# Designing a minibinder for a DtxR family repressor

The target is a DtxR family iron (metal) dependent repressor from Natronococcus.

Target sequence: MTTVAMEDYLKAIYHGQQETDGRVQTSAVAAHLGVSLPSVSAMFRRLEHRGLVEHQKYRGVTLTAEGQQIAVETVRHCLLLEAYLTKFLDHPDQAAHKEADQLEHHISEKFAEQIRDALDDQ

Starting binder sequence: SLPEALKSPAGRRALRRHRRDTRDMKRRYRVMIKKAKRQLRKAQRRLRRLLREYRAGDDTPRLRRKIAHTRATIQFHQGFIQLLKDLIANA

Co-folded model of the target and the binder:
């Protein structure tokens, strides 16, 4: 039941955690995604109700284990698509990440594994 | 609501941006489909060559692995092409 928007937020929180002590502020996510502070606050509450983040009073949010699993999987799909676009389709490197970022929400795990298998044959 | 948004200059600008972005996305995806179709045709030609070797009695484990891998490559390009076609159709 995870929407495209939820996955974008989880990925943004995941990346933000790598650059901090593990806590990510509403403002950091708003800046990263280019959305309003109220929108981010509303989404954080929705994610918390679904058990994907833990809201920290005065300290932002952290991912739960489930939230992190979804974020990591989304990142993995992005990396595999990026490799497919550059290696098999000769897509420019600068554009490949942007296209992969758009497509990552739409691939199945079966398709992602097929990409990985094809790349590992090298 | 959507009708009210279309009555404002800001709402009309947002709709124009969305329509342009959709057209640009479709154009980019069509380019990727063309590229993936070229790769698909290459894999199909390779499969035909490998199957000719197999029918000629060259049935080795190595040849079987090549055939299986080439079939998987075909399915993978076909799946990507279909994904992009569906995204274009739904936009």
């Amino acid at each position: 039941m995870t929407t495209v928007a939820m996955e974008d937020y989880l990925k943004a929180i995941y990346h933000g955690q790598q650059e901090t002590d593990g806590r990510v502020q509403t403002s950091a996510v708003a800046a990263h995604l280019g959305v309003s502070l109220p929108s981010v606050s509303a989404m954080f509450r929705r994610l918390e109700h679904r058990g994907l983040v833990e809201h920290q009073k005065y300290r932002g949010v952290t991912l739960t284990a489930e939230g992190q699993q979804i974020a990591v999987e989304t990142v993995r799909h992005c990396l595999l698509l990026e490799a497919y676009l550059t290696k098999f389709l000769d897509h420019p490197d600068q554009a490949a990440h942007k296209e992969a970022d758009q497509l990552e929400h739409h691939i199945s795990e079966k398709f992602a594994e097929q990409i990985r298998d094809a790349l590992d044959d090298q | 609501s959507l009708p009210e948004a279309l009555k404002s200059p800001a709402g009309r600008r947002a709709l124009r941006r969305h329509r342009r972005d959709t057209r640009d996305m479709k154009r980019r995806y069509r380019v990727m489909i063309k590229k993936a179709k070229r790769q698909l045709r290459k894999a199909q030609r390779r499969l035909r060559r490998l199957l000719r070797e197999y029918r000629a009695g060259d049935d080795t484990p190595r040849l079987r692995r090549k055939i299986a891998h080439t079939r998987a490559t075909i399915q993978f390009h076909q799946g990507f092409i279909q994904l992009l076609k569906d995204l274009i159709a739904n936009a």

All structures here are computed, so every effect on binding is a prediction rather than a measurement.

## Variant 1

Problem: The incumbent, or best design so far, is the starting binder. Its Met25 has no steady target contact, while its Phe80 rests against the target's Tyr84, Leu85, Leu89, Leu103 and Phe111. Is predicted binding better after Met25 to Gln and Phe80 to Met?

Solution: No, it is worse, and the binder has no reliable placement. Losing the ring may loosen hydrophobic packing, but the two mutations cannot be separated.

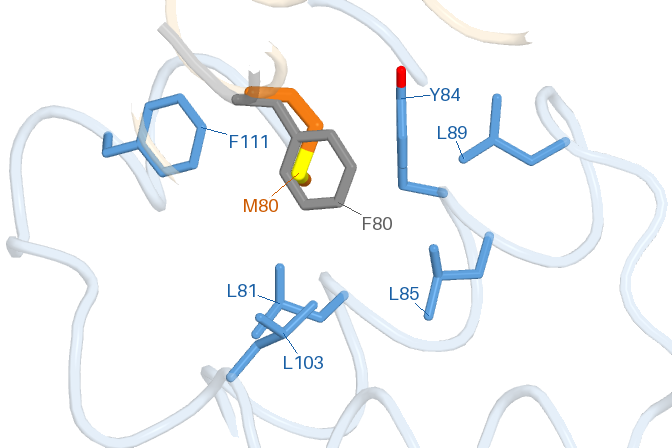
Phe80 to Met near the target's Tyr84 and Phe111, with the old side chain gray, the new one orange and target residues blue. Only one of the repeated predictions is pictured each time, with dashes for its possible hydrogen bonds; some don't hold up in repeat predictions, and the text doesn't count them.

## Variant 2

Problem: The binder's His69 touches and hydrogen-bonds to the target's Asp121; its Thr73 makes no lasting contact. Would His69 to Gln and Thr73 to Ile be expected to raise or lower binding?

Solution: Neither; binding likely stays about the same. Gln69 still touches Asp121 without the hydrogen bond, and Ile73 finds no steady partner. That bond therefore seems dispensable here.

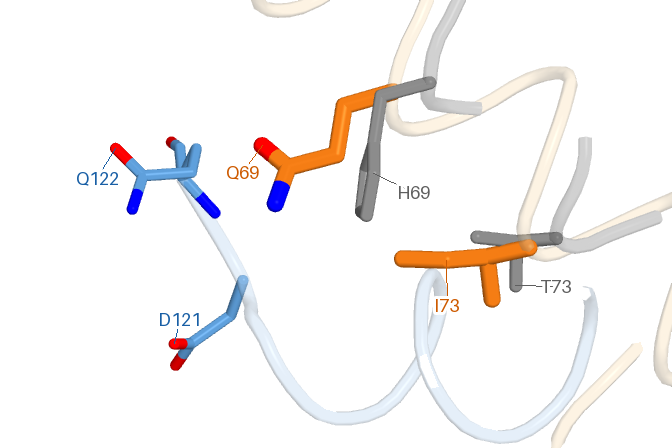
His69 to Gln and Thr73 to Ile, with the target's Asp121 and Gln122.

## Variant 3

Problem: The binder's Ala36 grazes the target's Tyr84 and Leu89, and its Leu83 leans on the target's His106. Rank Ala36 to Gly plus Leu83 to Glu against the incumbent: which is predicted to bind more strongly?

Solution: The incumbent, by far. The variant has no dependable pose. Glycine may destabilize the first helix, and glutamate may be poorly suited to a largely nonpolar surface.

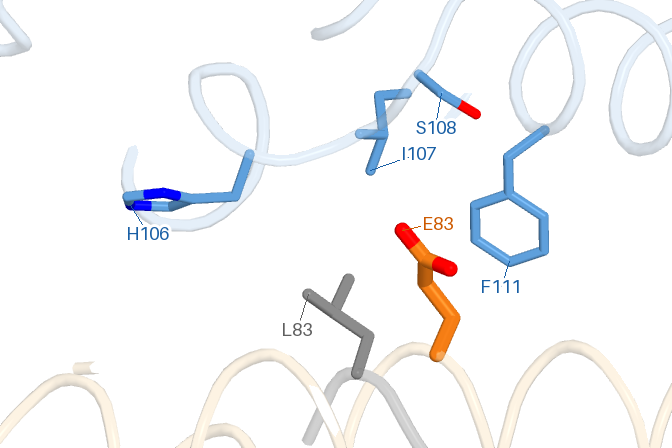
Leu83 to Glu beside the target's His106, Ile107 and Phe111.

## Variant 4

Problem: The binder's Arg28 forms a salt bridge with the target's Glu99, and its Phe80 occupies the hydrophobic patch. True or false: with Arg28 to Pro and Phe80 to Pro, predicted binding falls below the incumbent's.

Solution: True, far below, with no credible placement. Proline cannot donate a backbone hydrogen bond, so one in each contacting helix probably distorts both, besides removing those side chains.

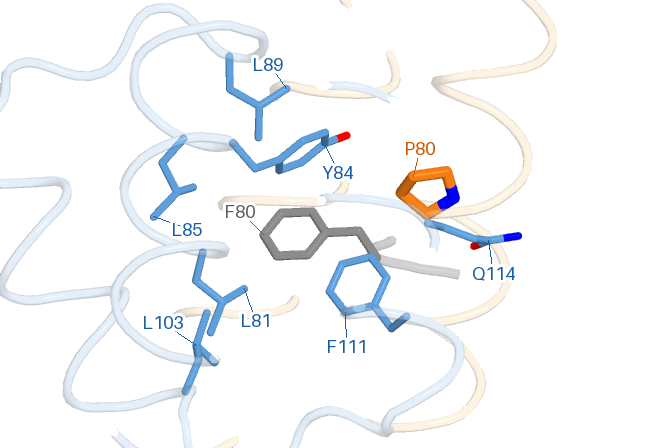
Phe80 to Pro near the target's Tyr84, Leu85 and Phe111.

## Variant 5

Problem: The binder's Arg28 again pairs with the target's Glu99, and its Phe80 lies among nonpolar side chains. Is modelled binding better after Arg28 to Gln and Phe80 to Glu?

Solution: No, it is much worse, and the pose is uncertain. Burying a carboxylate among leucines and aromatic rings is probably costly, and neutral glutamine cannot form the salt bridge.

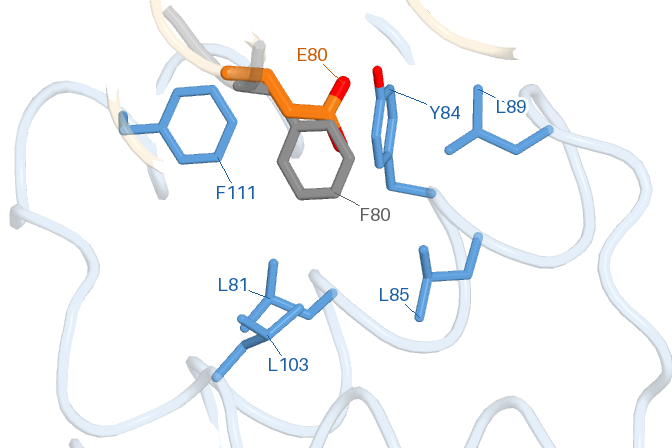
Phe80 to Glu, laid onto the incumbent's pose, near the target's Tyr84, Leu89 and Phe111.

## Variant 6

Problem: The binder's Phe76 contacts the target's Tyr84, Phe88, Phe111, Gln114, Ile115 and Ala118, while its Leu83 reaches only His106. Should Phe76 to Ala and Leu83 to Phe raise or lower predicted binding?

Solution: Raise it greatly, and this variant becomes the incumbent. Ala76 only brushes the target, but Phe83 spreads across Leu103, His106, Ile107 and Phe111. The binder's His69 now hydrogen-bonds to the target's Ala118 backbone, its Ala72 meets Asp117, and its Thr73 meets Phe88, although its Phe80 leaves Leu103. Removing one ring may let the helix settle while the other fills available space; neither mutation is tested alone.

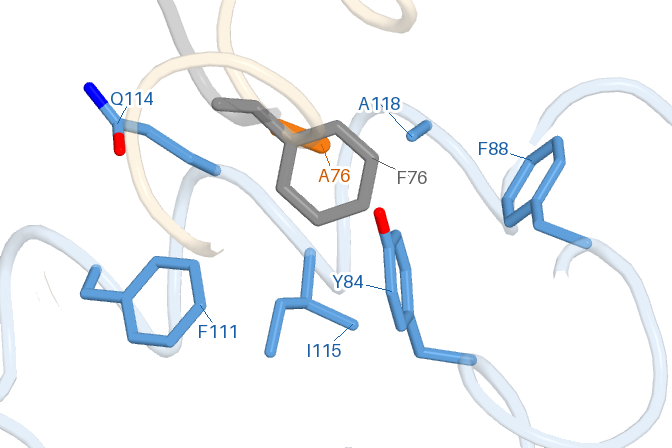
Phe76 to Ala facing the target's Tyr84, Phe88, Ile115 and Ala118.

## Variant 7

Problem: The binder's Ala36 skims the target's Tyr84 and Leu89, and its Phe83 covers Leu103, His106, Ile107 and Phe111. Which should bind more strongly, the incumbent or a variant with Ala36 to Val and Phe83 to Tyr?

Solution: The incumbent is predicted to be stronger. Tyr83 hydrogen-bonds to the target's backbone at Leu103 and His105 but gives up packing against His106. Val36 reaches the target's Leu89, which loses contact with the binder's Lys35 and Phe80. The new bonds may not repay the disturbed packing and the cost of burying a hydroxyl.

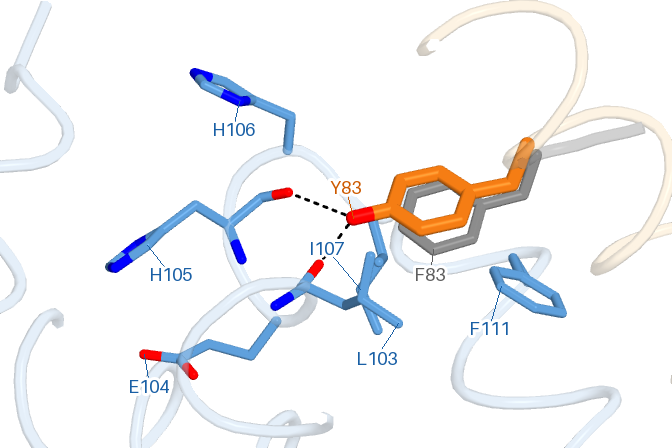
Phe83 to Tyr beside the target's Leu103, His105 and His106.

## Variant 8

Problem: The binder's Met32 touches the target's Leu89, His91 and Glu99; its Phe80 touches Tyr84, Leu85, Leu89 and Phe111. True or false: Met32 to Glu with Phe80 to Asn is expected to weaken binding.

Solution: True, severely, and no convincing pose emerges. Glu32 could repel the target's Glu99, while Asn80 offers a polar amide to a greasy patch.

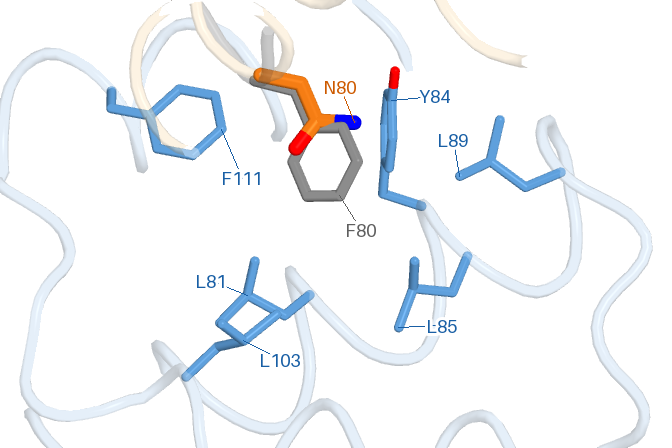
Phe80 to Asn, laid onto the incumbent's pose, near the target's Tyr84, Leu85 and Phe111.

## Variant 9

Problem: The binder's Ala36 sits lightly by the target's Tyr84 and Leu89, and its Phe83 lies between Leu103 and Phe111. Is computed binding better after Ala36 to Leu and Phe83 to Tyr?

Solution: No, it is far worse. Leu36 presses against Tyr84 and Leu89, while Tyr83 bonds to the Leu103 backbone and loses Phe111. The binder's Met32 also leaves the target's His91. This differs from variant 7 only at position 36, so leucine appears worse there than valine, probably through crowding.

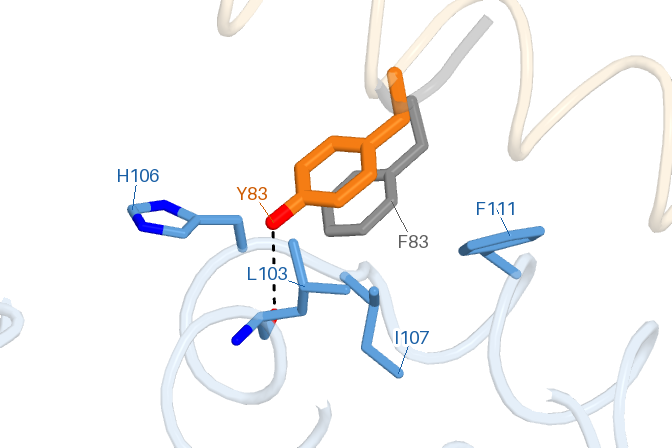
Phe83 to Tyr with the target's Leu103, His106, Ile107 and Phe111.

## Variant 10

Problem: The binder's Arg28 pairs with the target's Glu99 and hydrogen-bonds to Gln102. Its Ala76 barely reaches the surface around the target's Tyr84 and Ile115. Would Arg28 to Met and Ala76 to Val be expected to raise or lower binding?

Solution: Lower it, most likely. Met28 loses both polar interactions. Val76 packs against the target's Tyr84, Gln114, Ile115 and Ala118, but the binder's His69 loses its bond to Ala118. The lost charge, or extra bulk lifting the helix, could explain the decline.

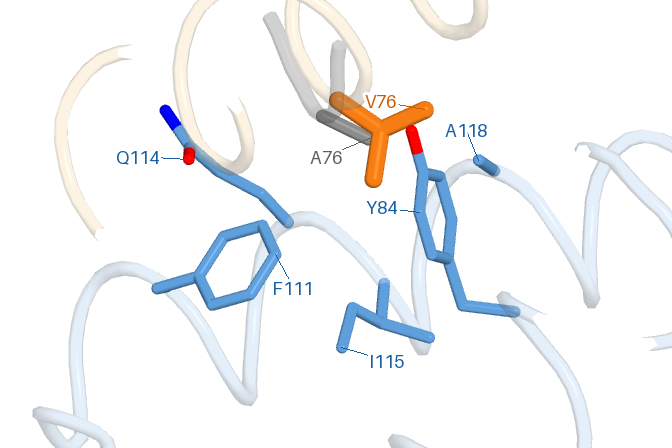
Ala76 to Val near the target's Tyr84, Gln114, Ile115 and Ala118.

## Variant 11

Problem: The binder's Met32 spans the target's Leu89, His91 and Glu99, and its Leu87 rests on His106. Rank Met32 to Ile plus Leu87 to Thr against the incumbent for predicted binding.

Solution: The incumbent comes out ahead. Ile32 keeps His91 and Glu99 but misses Leu89, and Thr87 has no stable contact. The binder's Ala36 and Gln39 pick up Leu89, yet that apparently fails to offset the shorter reach of the new side chains.

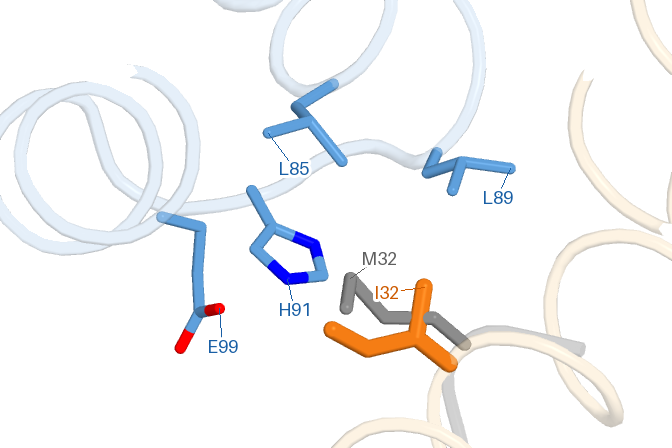
Met32 to Ile beside the target's Leu89, His91 and Glu99.

## Variant 12

Problem: The binder's His69 hydrogen-bonds to the target's Ala118 backbone, and its Phe80 sits against Tyr84, Leu85, Leu89 and Phe111. True or false: His69 to Lys with Phe80 to Trp is predicted to bind less well than the incumbent.

Solution: True. Lys69 loses the bond and only grazes the target. Trp80 adds the target's Leu81 and Leu103, but the binder's Met32 and Gln39 stop packing against His91 and Phe88, respectively. The larger ring may be displacing its neighbors.

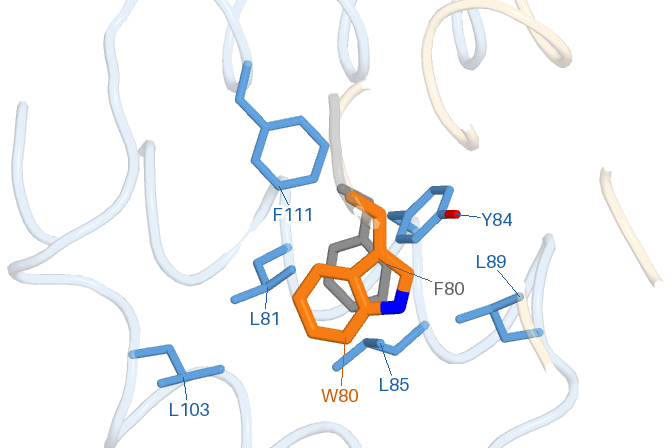
Phe80 to Trp among the target's Leu81, Tyr84, Leu103 and Phe111.

## Variant 13

Problem: The binder's Ala72 touches the target's Asp117, and its Phe80 bridges Tyr84, Leu85, Leu89 and Phe111. Is predicted binding better after Ala72 to Ser and Phe80 to Val?

Solution: No, it is worse. Ser72 still touches Asp117, while Val80 retains only Tyr84 and Phe111. Valine may fill the space poorly, and both replacements favor a helix less than the residues they replace.

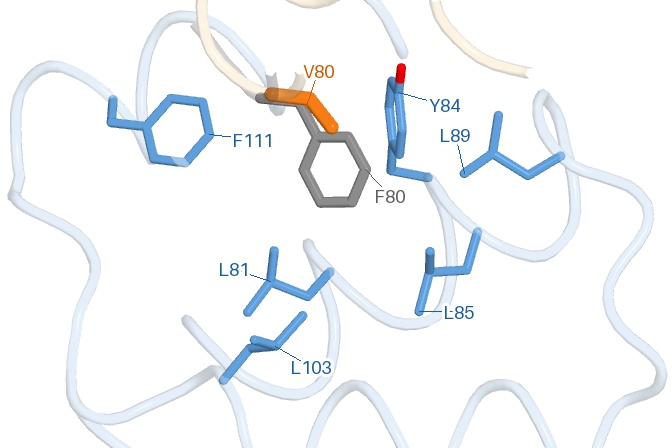
Phe80 to Val near the target's Tyr84, Leu85, Leu89 and Phe111.

## Variant 14

Problem: The binder's His69 bonds to the target's Ala118 backbone. Its His77 hydrogen-bonds to the target's Tyr84 and lies against that ring and Phe88. Should His69 to Lys and His77 to Tyr raise or lower modelled binding?

Solution: Lower it sharply; the binder cannot be placed reliably. Lys69 retains a pose in variant 12, so suspicion falls on Tyr77, which may be too long for histidine's niche.

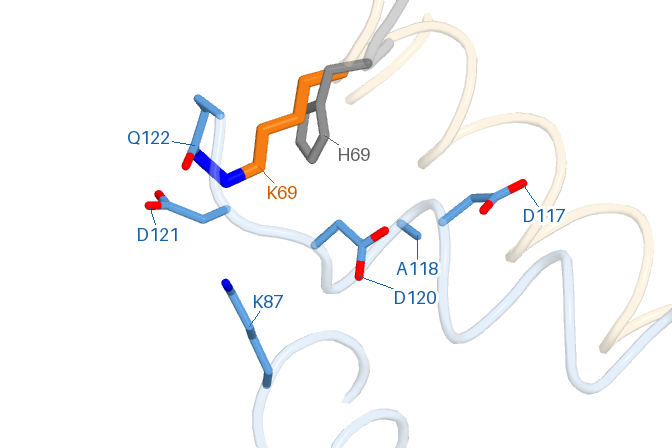
His69 to Lys near the target's Ala118, Asp120 and Asp121.

## Variant 15

Problem: The binder's His77 nestles against the target's Tyr84 and Phe88, and its Leu87 contacts His106. Which is expected to bind more strongly, the incumbent or a variant with His77 to Tyr and Leu87 to Met?

Solution: The incumbent, by a wide margin. Again there is no trustworthy pose. Two such outcomes sharing Tyr77 suggest that histidine's size and hydrogen bond matter, although both involve a second mutation.

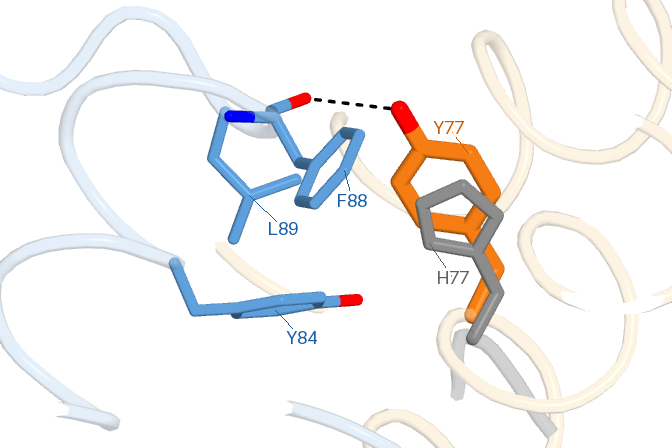
His77 to Tyr beside the target's Tyr84, Phe88 and Leu89.

## Variant 16

Problem: The binder's Tyr29 rests on the target's Leu103, and its Lys35 on Leu89. True or false: Tyr29 to Met with Lys35 to Gln is predicted to weaken binding.

Solution: False; it binds about as well. Met29 only brushes Leu103, while Gln35 keeps Leu89 and hydrogen-bonds to the target's His91. The binder's Arg28 loses its salt bridge, so that pairing seems replaceable. Gains and losses may cancel, and the incumbent stays.

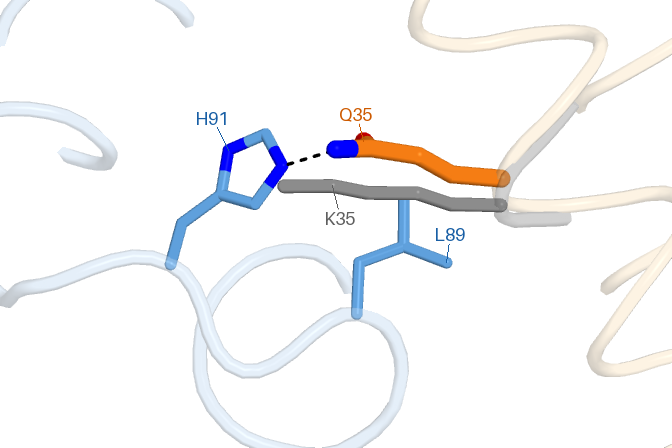
Lys35 to Gln with the target's Leu89 and His91.

## Variant 17

Problem: The binder's Thr73 touches the target's Phe88, and its Phe80 contacts Tyr84, Leu85, Leu89 and Phe111. Is computed binding better after Thr73 to Ile and Phe80 to Met?

Solution: Better, yes, and this becomes the incumbent. Ile73 reaches both Phe88 and Ala118 of the target, plausibly burying more nonpolar surface. Met80 keeps only Tyr84 and Phe111, as Val80 does, so its contacts alone do not explain the gain. Both mutations appear without benefit in variants 1 and 2, with different partners; the intervening Ala76 and Phe83 may have changed what fits.

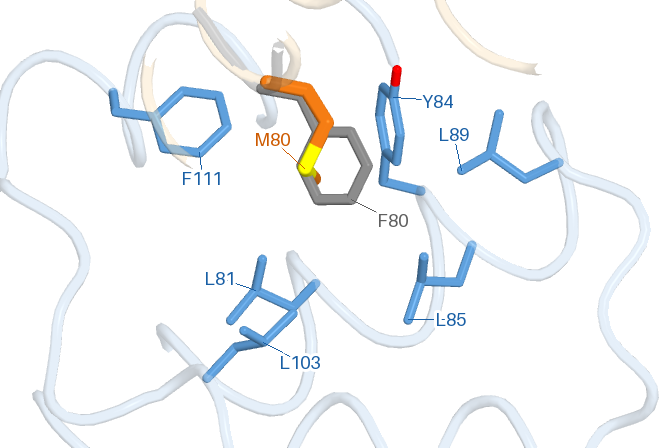
Phe80 to Met near the target's Tyr84, Leu89 and Phe111.

## Variant 18

Problem: The binder's Tyr29 contacts the target's Leu103, and its Met32 contacts Leu89, His91 and Glu99. Would Tyr29 to Phe and Met32 to Ile be expected to raise or lower binding?

Solution: Neither; the two look equivalent, and the incumbent stays. Phe29 keeps Leu103, suggesting the hydroxyl is unnecessary, and Ile32 trades Leu89 for Leu85. The binder's Lys35 gains a bond to the target's His91 as its Gln39 loses Phe88. This tolerance of Ile32 hints that Thr87 drives the loss in variant 11.

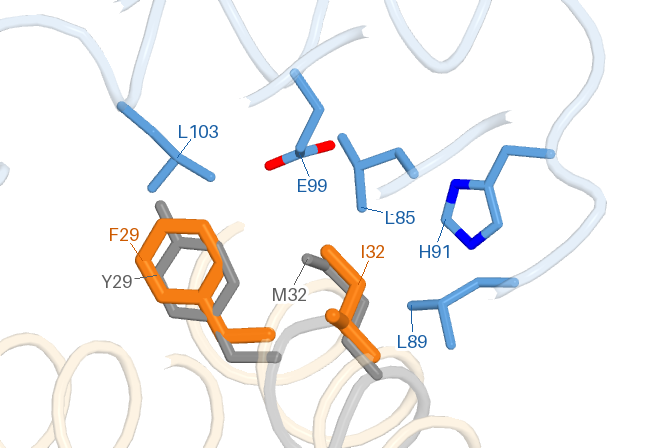
Met32 to Ile and Tyr29 to Phe with the target's Leu85, His91, Glu99 and Leu103.

## What the predictions favor

Variant 17 is the best overall, carrying Thr73 to Ile, Phe76 to Ala, Phe80 to Met and Leu83 to Phe. Its interface is modelled with confidence, and it is predicted to bind far better than the starting design.

Final binder sequence: SLPEALKSPAGRRALRRHRRDTRDMKRRYRVMIKKAKRQLRKAQRRLRRLLREYRAGDDTPRLRRKIAHTRAIIQAHQGMIQFLKDLIANA

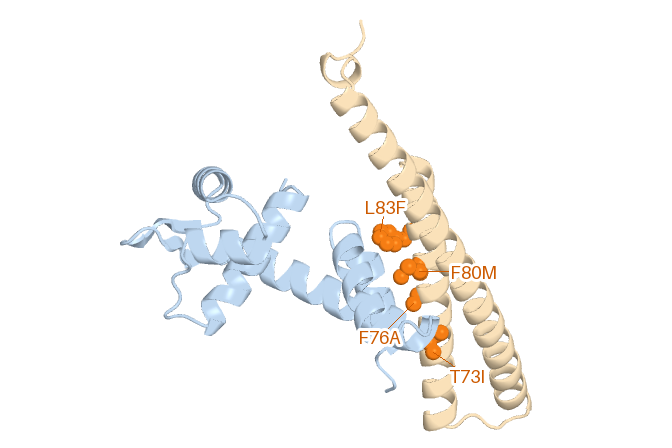
The final complex, with the target pale blue, the binder pale orange and side chains that differ from the start shown as orange spheres.

The predictions favor a mostly hydrophobic face on the binder's second helix: isoleucine at 73 against the target's Phe88 and Ala118, a small residue at 76, methionine or phenylalanine at 80 against Tyr84 and Phe111, phenylalanine at 83 across Leu103, His106, Ile107 and Phe111, and leucine at 87 on His106. The binder's His77 supplies a hydrogen bond to Tyr84, and its His69 bonds to the backbone of Ala118 and Asp120.

The first helix looks more tolerant. It carries nonpolar side chains at 29 and 32 and alanine at 36, with Arg28 pairing with the target's Glu99 and Gln39 bonding to the Phe88 backbone.

Since mutations come in pairs, individual preferences remain inferences. The predictions argue against helical prolines, polar or charged residues at 80, glutamate at 32 or 83, tyrosine at 77 or 83, and added bulk at 36 or 76. On this target, well-distributed bulk appears to matter more than added contacts.